The target is a phage protein of the NinX family from Pseudomonas, or possibly one domain of it. The binder is a nanobody, numbered sequentially along its chain rather than by an antibody scheme.

Target sequence: MSELVNVETSSLEGRALDWAVAIVEGWTPDRPQDGQLKKNGIIVLAGHHKPDGTKRYSFSPSTSWICGGPLIDKYHFDFTFERLGLVYAYPCDEAGKQVIYIYNDDYRARYGDTHLIAMCRSLVHWKLGEVVTIPAALLEQTP

Starting nanobody: EVQLVESGGGVVQPGGSLRLSCVASRITVVFYPMAWYRQTPGNQRDWLATILVGGRTEYADSVKGRFTVSRDNAKNTVYLQMNSLRPEDTALYYCRDNLFDYWGQGTLVTVSS

A model of the two together, with the target as the first chain:
């Protein structure tokens, strides 16, 4: 079994952030050391991956609008563009009111360099909290 | 299929203590926030306590200071330590996966003299 580490949600990026979003979206760990998750017989790899002849699909909501855009609609995200490289995001209910939850005091977790990063961090913050557990391998650069 | 199985309920006198357990299968609790609820007949389930992945806990005012939620990730188990029990704590107690809304079947706690 791979090594697991706790990471502040406000620091998540790349494959680690995509992994956390996959957990939120109902994907279950399959091969955590590889960033691999499964749902209903479908296999995904957290992050952006070039096709390699296997049936393992990329799940990269923090960098791909195809993956991340549907989450904006699903959770009714609203945004404030503060400036280039700093976006604030928060989810809303069906009436357009900001969702309130018990650990809503860590505003750092709602910011990202891009709309997708901010949205993904804010979603993870809402659903999983200020700290998440991530396979350590997903924090490492791959050659 | 995710399963949550509560245990540790029983009959206890006022002022007594119980520890409830919630053993999870096919879900790894280390990745998910978990919660305890209770329900009396004819009423909705009341939230009692939540434990987040990083260990932060939150409690309903009605149980703050008397109940403690904890988890043992190696055993894939969440606990609710209940102290200074009162007759109004009599209820069916459920653990819940806060993310996917999976519920256990409940364990009954009866506080009576």
């Amino acid at each position: 079994m791979s090594e697991l580490v706790n990471v502040e949600t406000s620091s998540l990026e790349g494959r680690a952030l995509d992994w956390a979003v996959a957990i939120v979206e109902g994907w279950t760990p399959d091969r955590p050391q590889d960033g691999q998750l499964k749902k209903n017989g479908i296999i995904v790899l957290a992050g952006h991956h070039k096709p390699d002849g296997t049936k393992r699909y990329s799940f990269s909501p923090s960098t791909s609008w195809i993956c991340g855009g549907p989450l904006i609609d699903k959770y009714h995200f609203d945004f404030t563009f503060e400036r280039l490289g700093l976006v604030y995001a928060y989810p809303c209910d069906e009436a357009g009111k900001q969702v309130i939850y018990i650990y809503n005091d860590d505003y750092r977790a709602r910011y990202g360099d891009t709309h997708l990063i901010a949205m993904c961090r804010s979603l993870v913050h809402w659903k999983l909290g200020e700290v998440v557990t991530i396979p350590a391998a997903l924090l490492e650069q791959t050659p | 299929e995710v399963q949550l199985v509560e245990s540790g309920g029983g009959v206890v006198q006022p002022g007594g203590s119980l520890r409830l357990s919630c053993v999870a299968s096919r879900i790894t609790v280390v990745f998910y926030p978990m919660a305890w609820y209770r329900q009396t007949p004819g009423n909705q389930r009341d939230w009692l306590a939540t434990i987040l992945v990083g260990g932060r806990t939150e409690y309903a005012d009605s149980v703050k200071g008397r109940f403690t939620v904890s988890r043992d990730n190696a055993k894939n188990t969440v606990y609710l330590q209940m102290n200074s029990l009162r007759p109004e704590d009599t209820a069916l107690y459920y653990c819940r996966d806060n993310l996917f809304d999976y519920w256990g079947q409940g364990t009954l706690v009866t506080v009576s003299s």

The site on the target spans helix residues such as Ile23, Val24 and Leu128, strand residues including Val131 to Thr133, and loop residues such as Tyr103 and Glu130. All structures and binding effects here are inferred by computation, not observed. Each step edits the parent sequence, meaning the best nanobody so far.

Step 1. True or false: compared with the parent sequence, Phe31Met/Gly54Pro changes binding very little.

Prediction: False; binding deteriorates sharply. In the parent, Phe31 of CDR1 lies against the target's Leu4, Trp19, Pro29 and Thr133, while Gly54 of CDR2 grazes target Val131. The variant has no reliable placement, so its contacts are unknown. Losing the aromatic ring or stiffening the backbone with proline could be responsible.

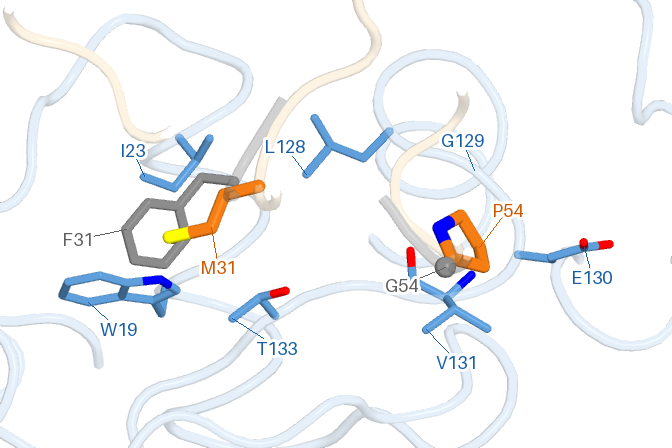
Phe31Met/Gly54Pro laid onto the earlier design's pose near target Trp19, Val131 and Thr133, with old side chains gray, new ones orange and target residues blue. Dashes in these pictures mark polar contacts in a single prediction; the text counts only contacts that most of the models share.

Step 2. Pro33Leu/Phe100Lys: good idea or bad idea for binding?

Prediction: Bad idea; binding drops steeply. Pro33 of CDR1 rests on target Leu128, and Phe100 of CDR3 on target Gly26. The variant cannot be placed with confidence. Leucine may crowd a close fit, or lysine may bring a charge with no partner.

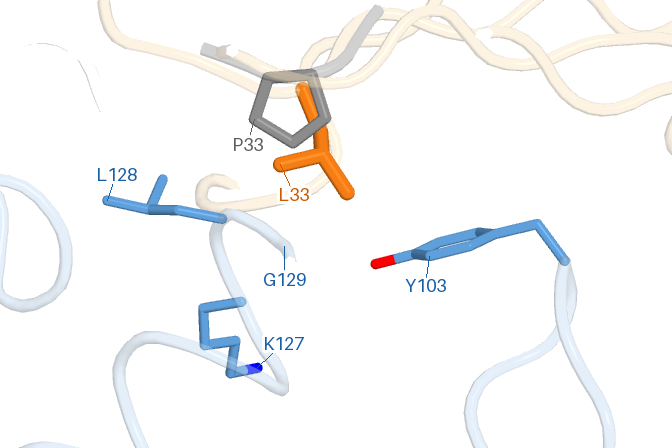
Pro33Leu near target Tyr103, Lys127 and Leu128.

Step 3. True or false: Phe31Leu/Leu52Val makes the nanobody a weaker binder.

Prediction: True, much weaker. The edits shrink both Phe31, in its largely hydrophobic patch, and Leu52 of CDR2, which meets target Tyr103. No dependable pose emerges. Greasiness alone may not suffice if these positions also need reach and shape.

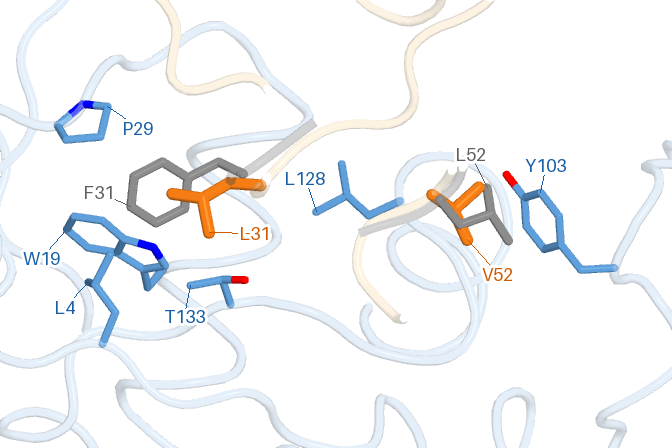
Phe31Leu/Leu52Val laid onto the earlier design's pose near target Trp19, Pro29 and Tyr103.

Step 4. Would Val53Ile/Phe100Tyr be preferred over the parent sequence for engaging the target?

Prediction: No, the parent binds better. Val53 of CDR2 sits against the target's Val132 and Thr133. Isoleucine adds a carbon there, and tyrosine adds a hydroxyl to the ring beside target Gly26. Either addition may fit poorly, but the variant's pose is too uncertain to tell.

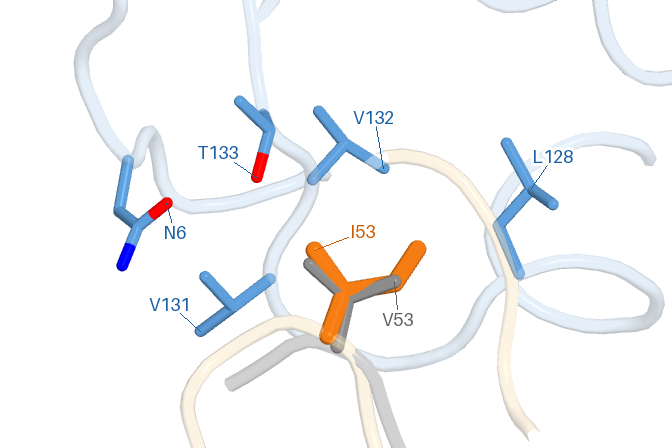
Val53Ile near target Leu128, Val132 and Thr133.

Step 5. Is Pro33His/Leu52Gly an improvement over the parent sequence for binding?

Prediction: No, it is a long way backward. Histidine puts a larger, polar ring where proline meets target Leu128, and glycine removes the side chain that meets target Tyr103. Both plausibly cost hydrophobic contact, though no trustworthy pose confirms it.

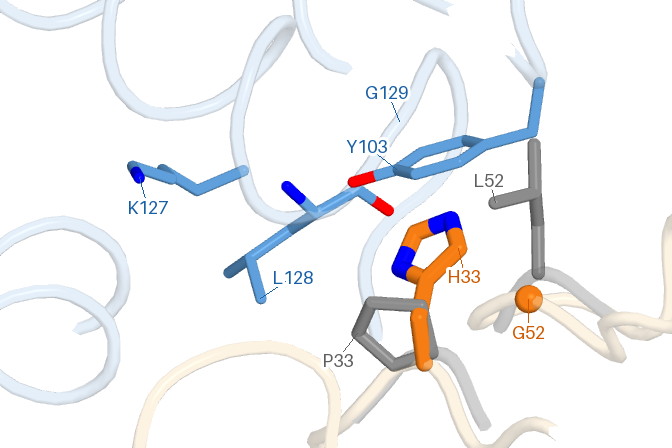
Pro33His/Leu52Gly near target Tyr103 and Leu128.

Step 6. True or false: Leu99Tyr changes binding very little.

Prediction: False; binding deteriorates greatly. Leu99 of CDR3 nestles among the target's helix residues Ile23, Val24 and Lys127. This edit alone leaves the nanobody without a convincing pose, suggesting that the spot cannot accommodate a long, rigid aromatic side chain.

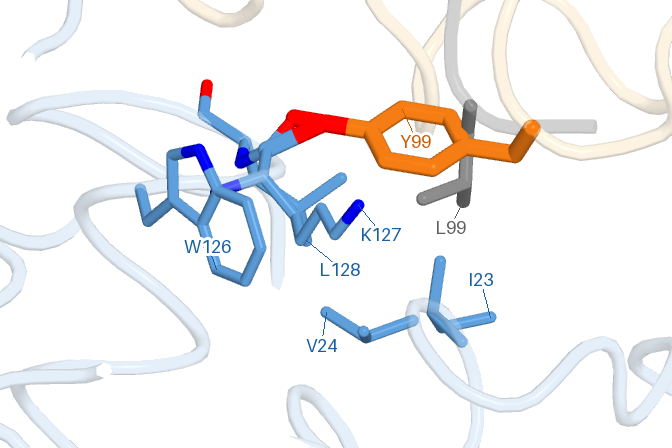
Leu99Tyr near target Ile23, Val24 and Lys127.

Step 7. Val53Ala/Arg56Trp: good idea or bad idea for binding?

Prediction: Bad idea; binding drops. Arg56 of CDR2 leans on target Tyr103 and forms salt bridges with target Asp105 and Glu130. Tryptophan cannot pair with those charges, and alanine offers the target's strand less surface than valine. The variant's placement is uncertain, and either loss could matter.

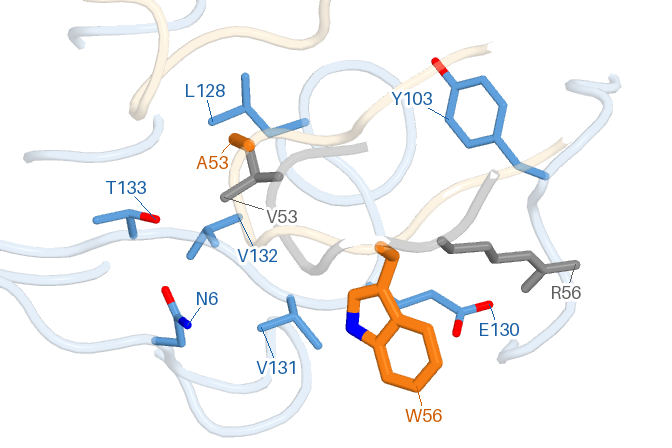
Val53Ala/Arg56Trp near target Tyr103, Glu130 and Val132.

Step 8. True or false: Tyr32Thr/Val53Arg makes the nanobody a weaker binder.

Prediction: True, far weaker. Tyr32 of CDR1 covers target Ile23, which threonine may be too short to reach. Arginine puts a long, charged chain where compact valine meets the target's strand. Without a credible pose, both explanations remain tentative.

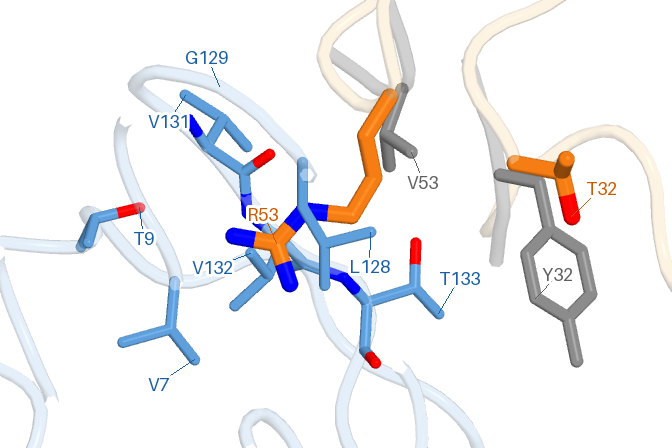
Tyr32Thr/Val53Arg laid onto the earlier design's pose near target Leu128, Val132 and Thr133.

Step 9. Would Leu99Phe be preferred over the parent sequence for engaging the target?

Prediction: No, the parent binds much better. As with tyrosine, no reliable pose replaces leucine's fit against target Ile23, Val24 and Lys127. Since phenylalanine has no hydroxyl, the ring itself is the likely problem.

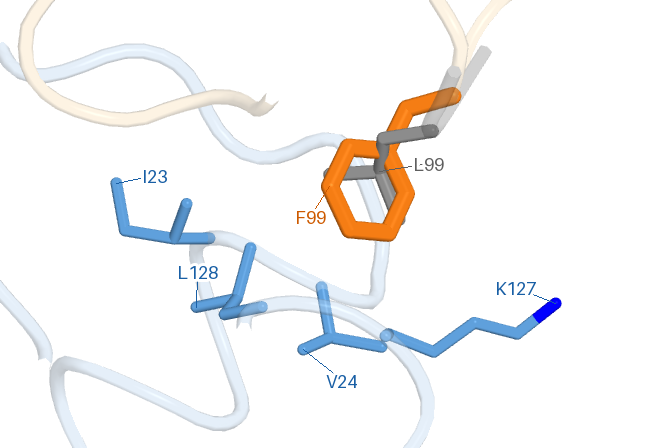
Leu99Phe near target Ile23, Val24 and Lys127.

Step 10. Is Glu58Gln/Phe100Ile an improvement over the parent sequence for binding?

Prediction: No, it is on par. Glu58 of CDR2 touches target Ile102, and neutral glutamine reaches target Tyr103 as well. Ile100, however, makes no lasting contact where phenylalanine met target Gly26. A gain and a loss may cancel, or neither may matter much. The starting nanobody remains the parent.

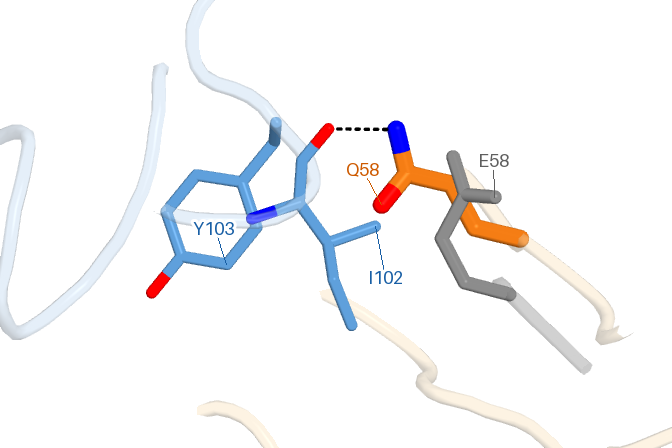
Glu58Gln near target Ile102 and Tyr103.

Step 11. True or false: Leu52Ile/Arg56Ser changes binding very little.

Prediction: False; binding deteriorates badly. Both original side chains lie against target Tyr103. Isoleucine branches closer to the backbone than leucine, and serine cannot make arginine's salt bridges to target Asp105 and Glu130. Either change might explain why the variant finds no secure placement.

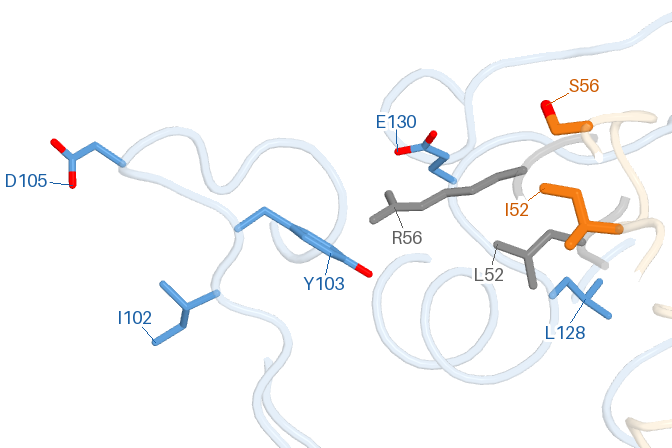
Leu52Ile/Arg56Ser near target Tyr103, Asp105 and Glu130.

Step 12. Phe100Leu: good idea or bad idea for binding?

Prediction: Good idea; affinity rises. Leucine only brushes target Gly26, where phenylalanine made fuller contact, so the contacts do not explain the gain. The ring is evidently dispensable in the model. Phe100Leu is carried forward into the parent sequence.

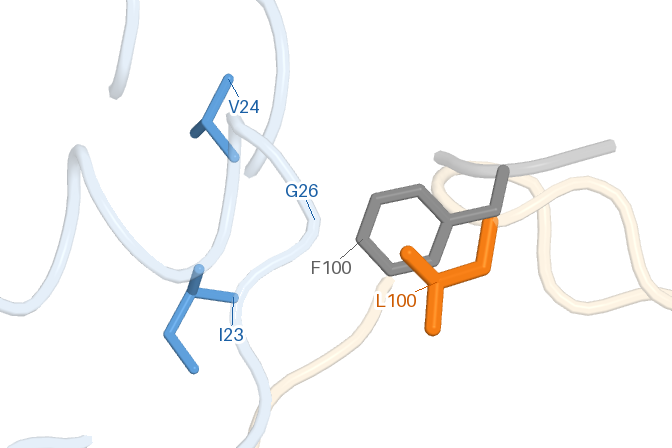
Phe100Leu near target Ile23, Val24 and Gly26.

Step 13. True or false: Val53Thr/Leu99Ile makes the nanobody a weaker binder.

Prediction: False, it becomes stronger. In the current parent, Val53 lies against target Leu128, Val132 and Thr133. Threonine keeps the Leu128 contact, hydrogen-bonds to the backbone of target Val131, and uses its own backbone to bond with target Thr133. Being valine's size but carrying a hydroxyl, it seems well suited to a strand's exposed backbone.

Ile99 keeps target Val24 and Lys127 and trades Ile23 for Leu128. Elsewhere, Phe31 exchanges target Thr133 for Pro135, while Pro33 settles onto target Leu128 and Leu100 onto target Gly26. Neither edit is tested alone, so the credit is shared, and both are carried forward.

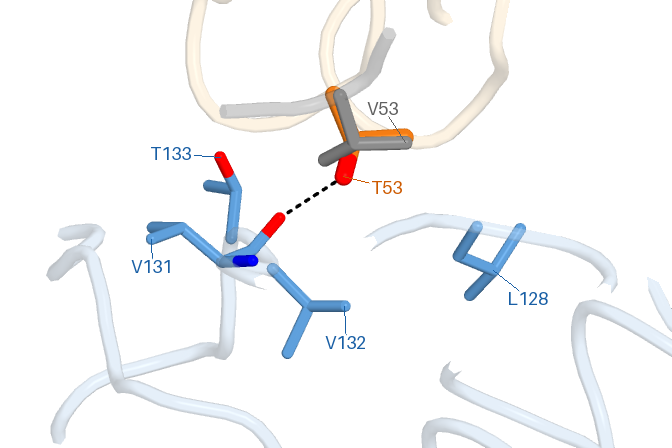
Val53Thr near target Leu128, Val131 and Thr133.

Step 14. Would Tyr32Val/Arg56Ser be preferred over the parent sequence for engaging the target?

Prediction: No, the parent binds far better. Its Tyr32 covers target Ile23 and hydrogen-bonds to the backbone of target Trp27, whereas valine hardly reaches Ile23 and loses the bond. Ser56 gives up the salt bridge to target Glu130 and holds no stable contact. Leu52 also loses target Tyr103. The shorter side chains appear to loosen both CDR1 and CDR2.

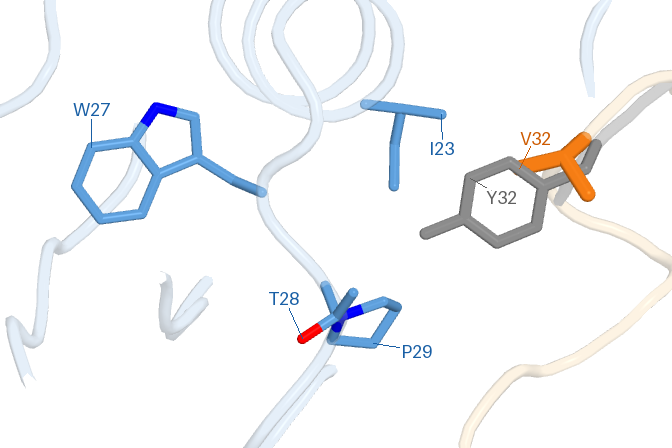
Tyr32Val near target Ile23 and Trp27.

Step 15. Is Tyr32Leu/Gly54Ser an improvement over the parent sequence for binding?

Prediction: No, it is a major setback. Leucine cannot supply tyrosine's hydrogen bond to target Trp27. The parent's Gly54 makes a backbone-to-backbone hydrogen bond with target Val131, and adding a side chain might disturb that close approach. The variant's pose is too doubtful to separate these effects.

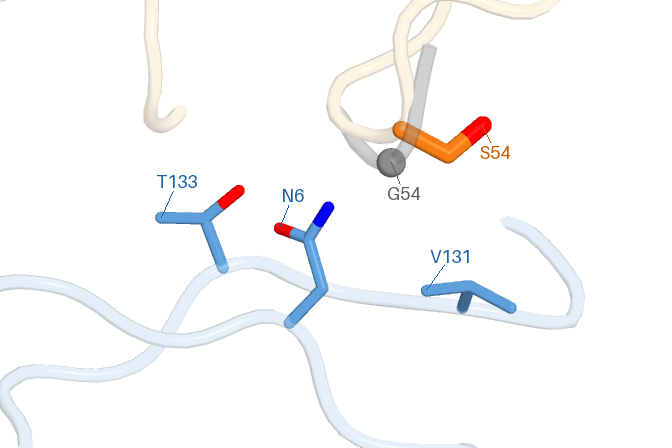
Gly54Ser near target Val131 and Thr133.

Step 16. True or false: Thr28Tyr/Glu58Met changes binding very little.

Prediction: False; binding improves. Position 28 of the nanobody's CDR1 has no persistent target contact as either threonine or tyrosine. Met58 touches target Ile102 and Tyr103, where glutamate touched only Ile102. Thr53 also gains a hydrogen bond to the backbone of target Leu128, while Phe31 loses target Pro135.

Methionine's nonpolar chain plausibly suits this patch. Still, glutamine reached the same residues in step 10 without a net gain, and Thr28Tyr may act indirectly, so the cause is unresolved. Both edits are kept.

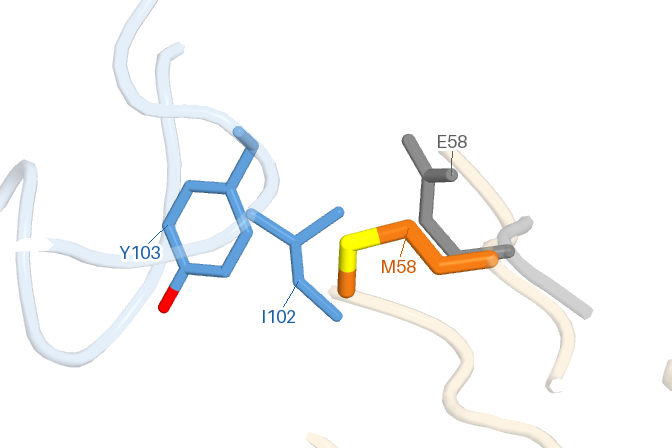
Glu58Met near target Ile102 and Tyr103.

The best design carries Thr28Tyr/Val53Thr/Glu58Met/Leu99Ile/Phe100Leu. It is predicted to bind far better than the starting nanobody, with a confidently modelled interface.

Final nanobody: EVQLVESGGGVVQPGGSLRLSCVASRIYVVFYPMAWYRQTPGNQRDWLATILTGGRTMYADSVKGRFTVSRDNAKNTVYLQMNSLRPEDTALYYCRDNILDYWGQGTLVTVSS

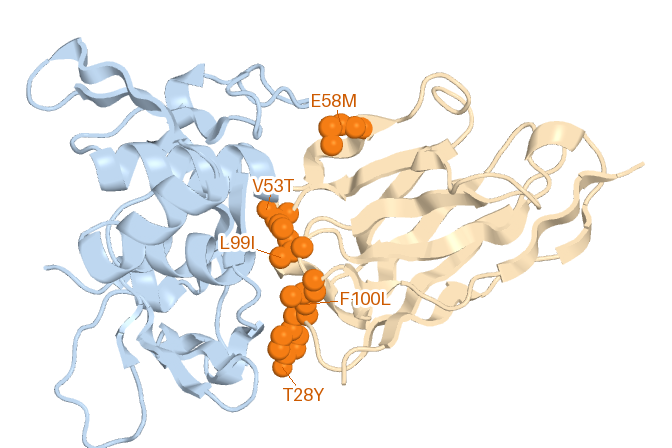
The whole final complex, with the target pale blue, the binder pale orange and side chains that differ from the start as orange spheres.

For this target, the predictions favor keeping CDR1's rings: Phe31 against target Leu4, Trp19, Ile23, Pro29 and Thr133, Tyr32 on target Ile23, and Pro33 on target Leu128. Along the target's strand, they favor a small hydrogen-bonding threonine at binder position 53 and glycine at 54. Around target Ile102 and Tyr103, they favor Leu52 and Met58, with support from framework Trp47, and a positively charged Arg56 that reaches target Asp105 and Glu130. In CDR3, they favor aliphatic side chains: Ile99 against target Val24, Lys127 and Leu128, and Leu100 against target Gly26 and Thr28.

The clearest thing to avoid is an aromatic ring at binder position 99. Every variant that replaces binder residue 31, 32, 33, 52, 54 or 56 is also predicted to bind worse, but those edits all come in pairs, so the case for each individual position is less certain.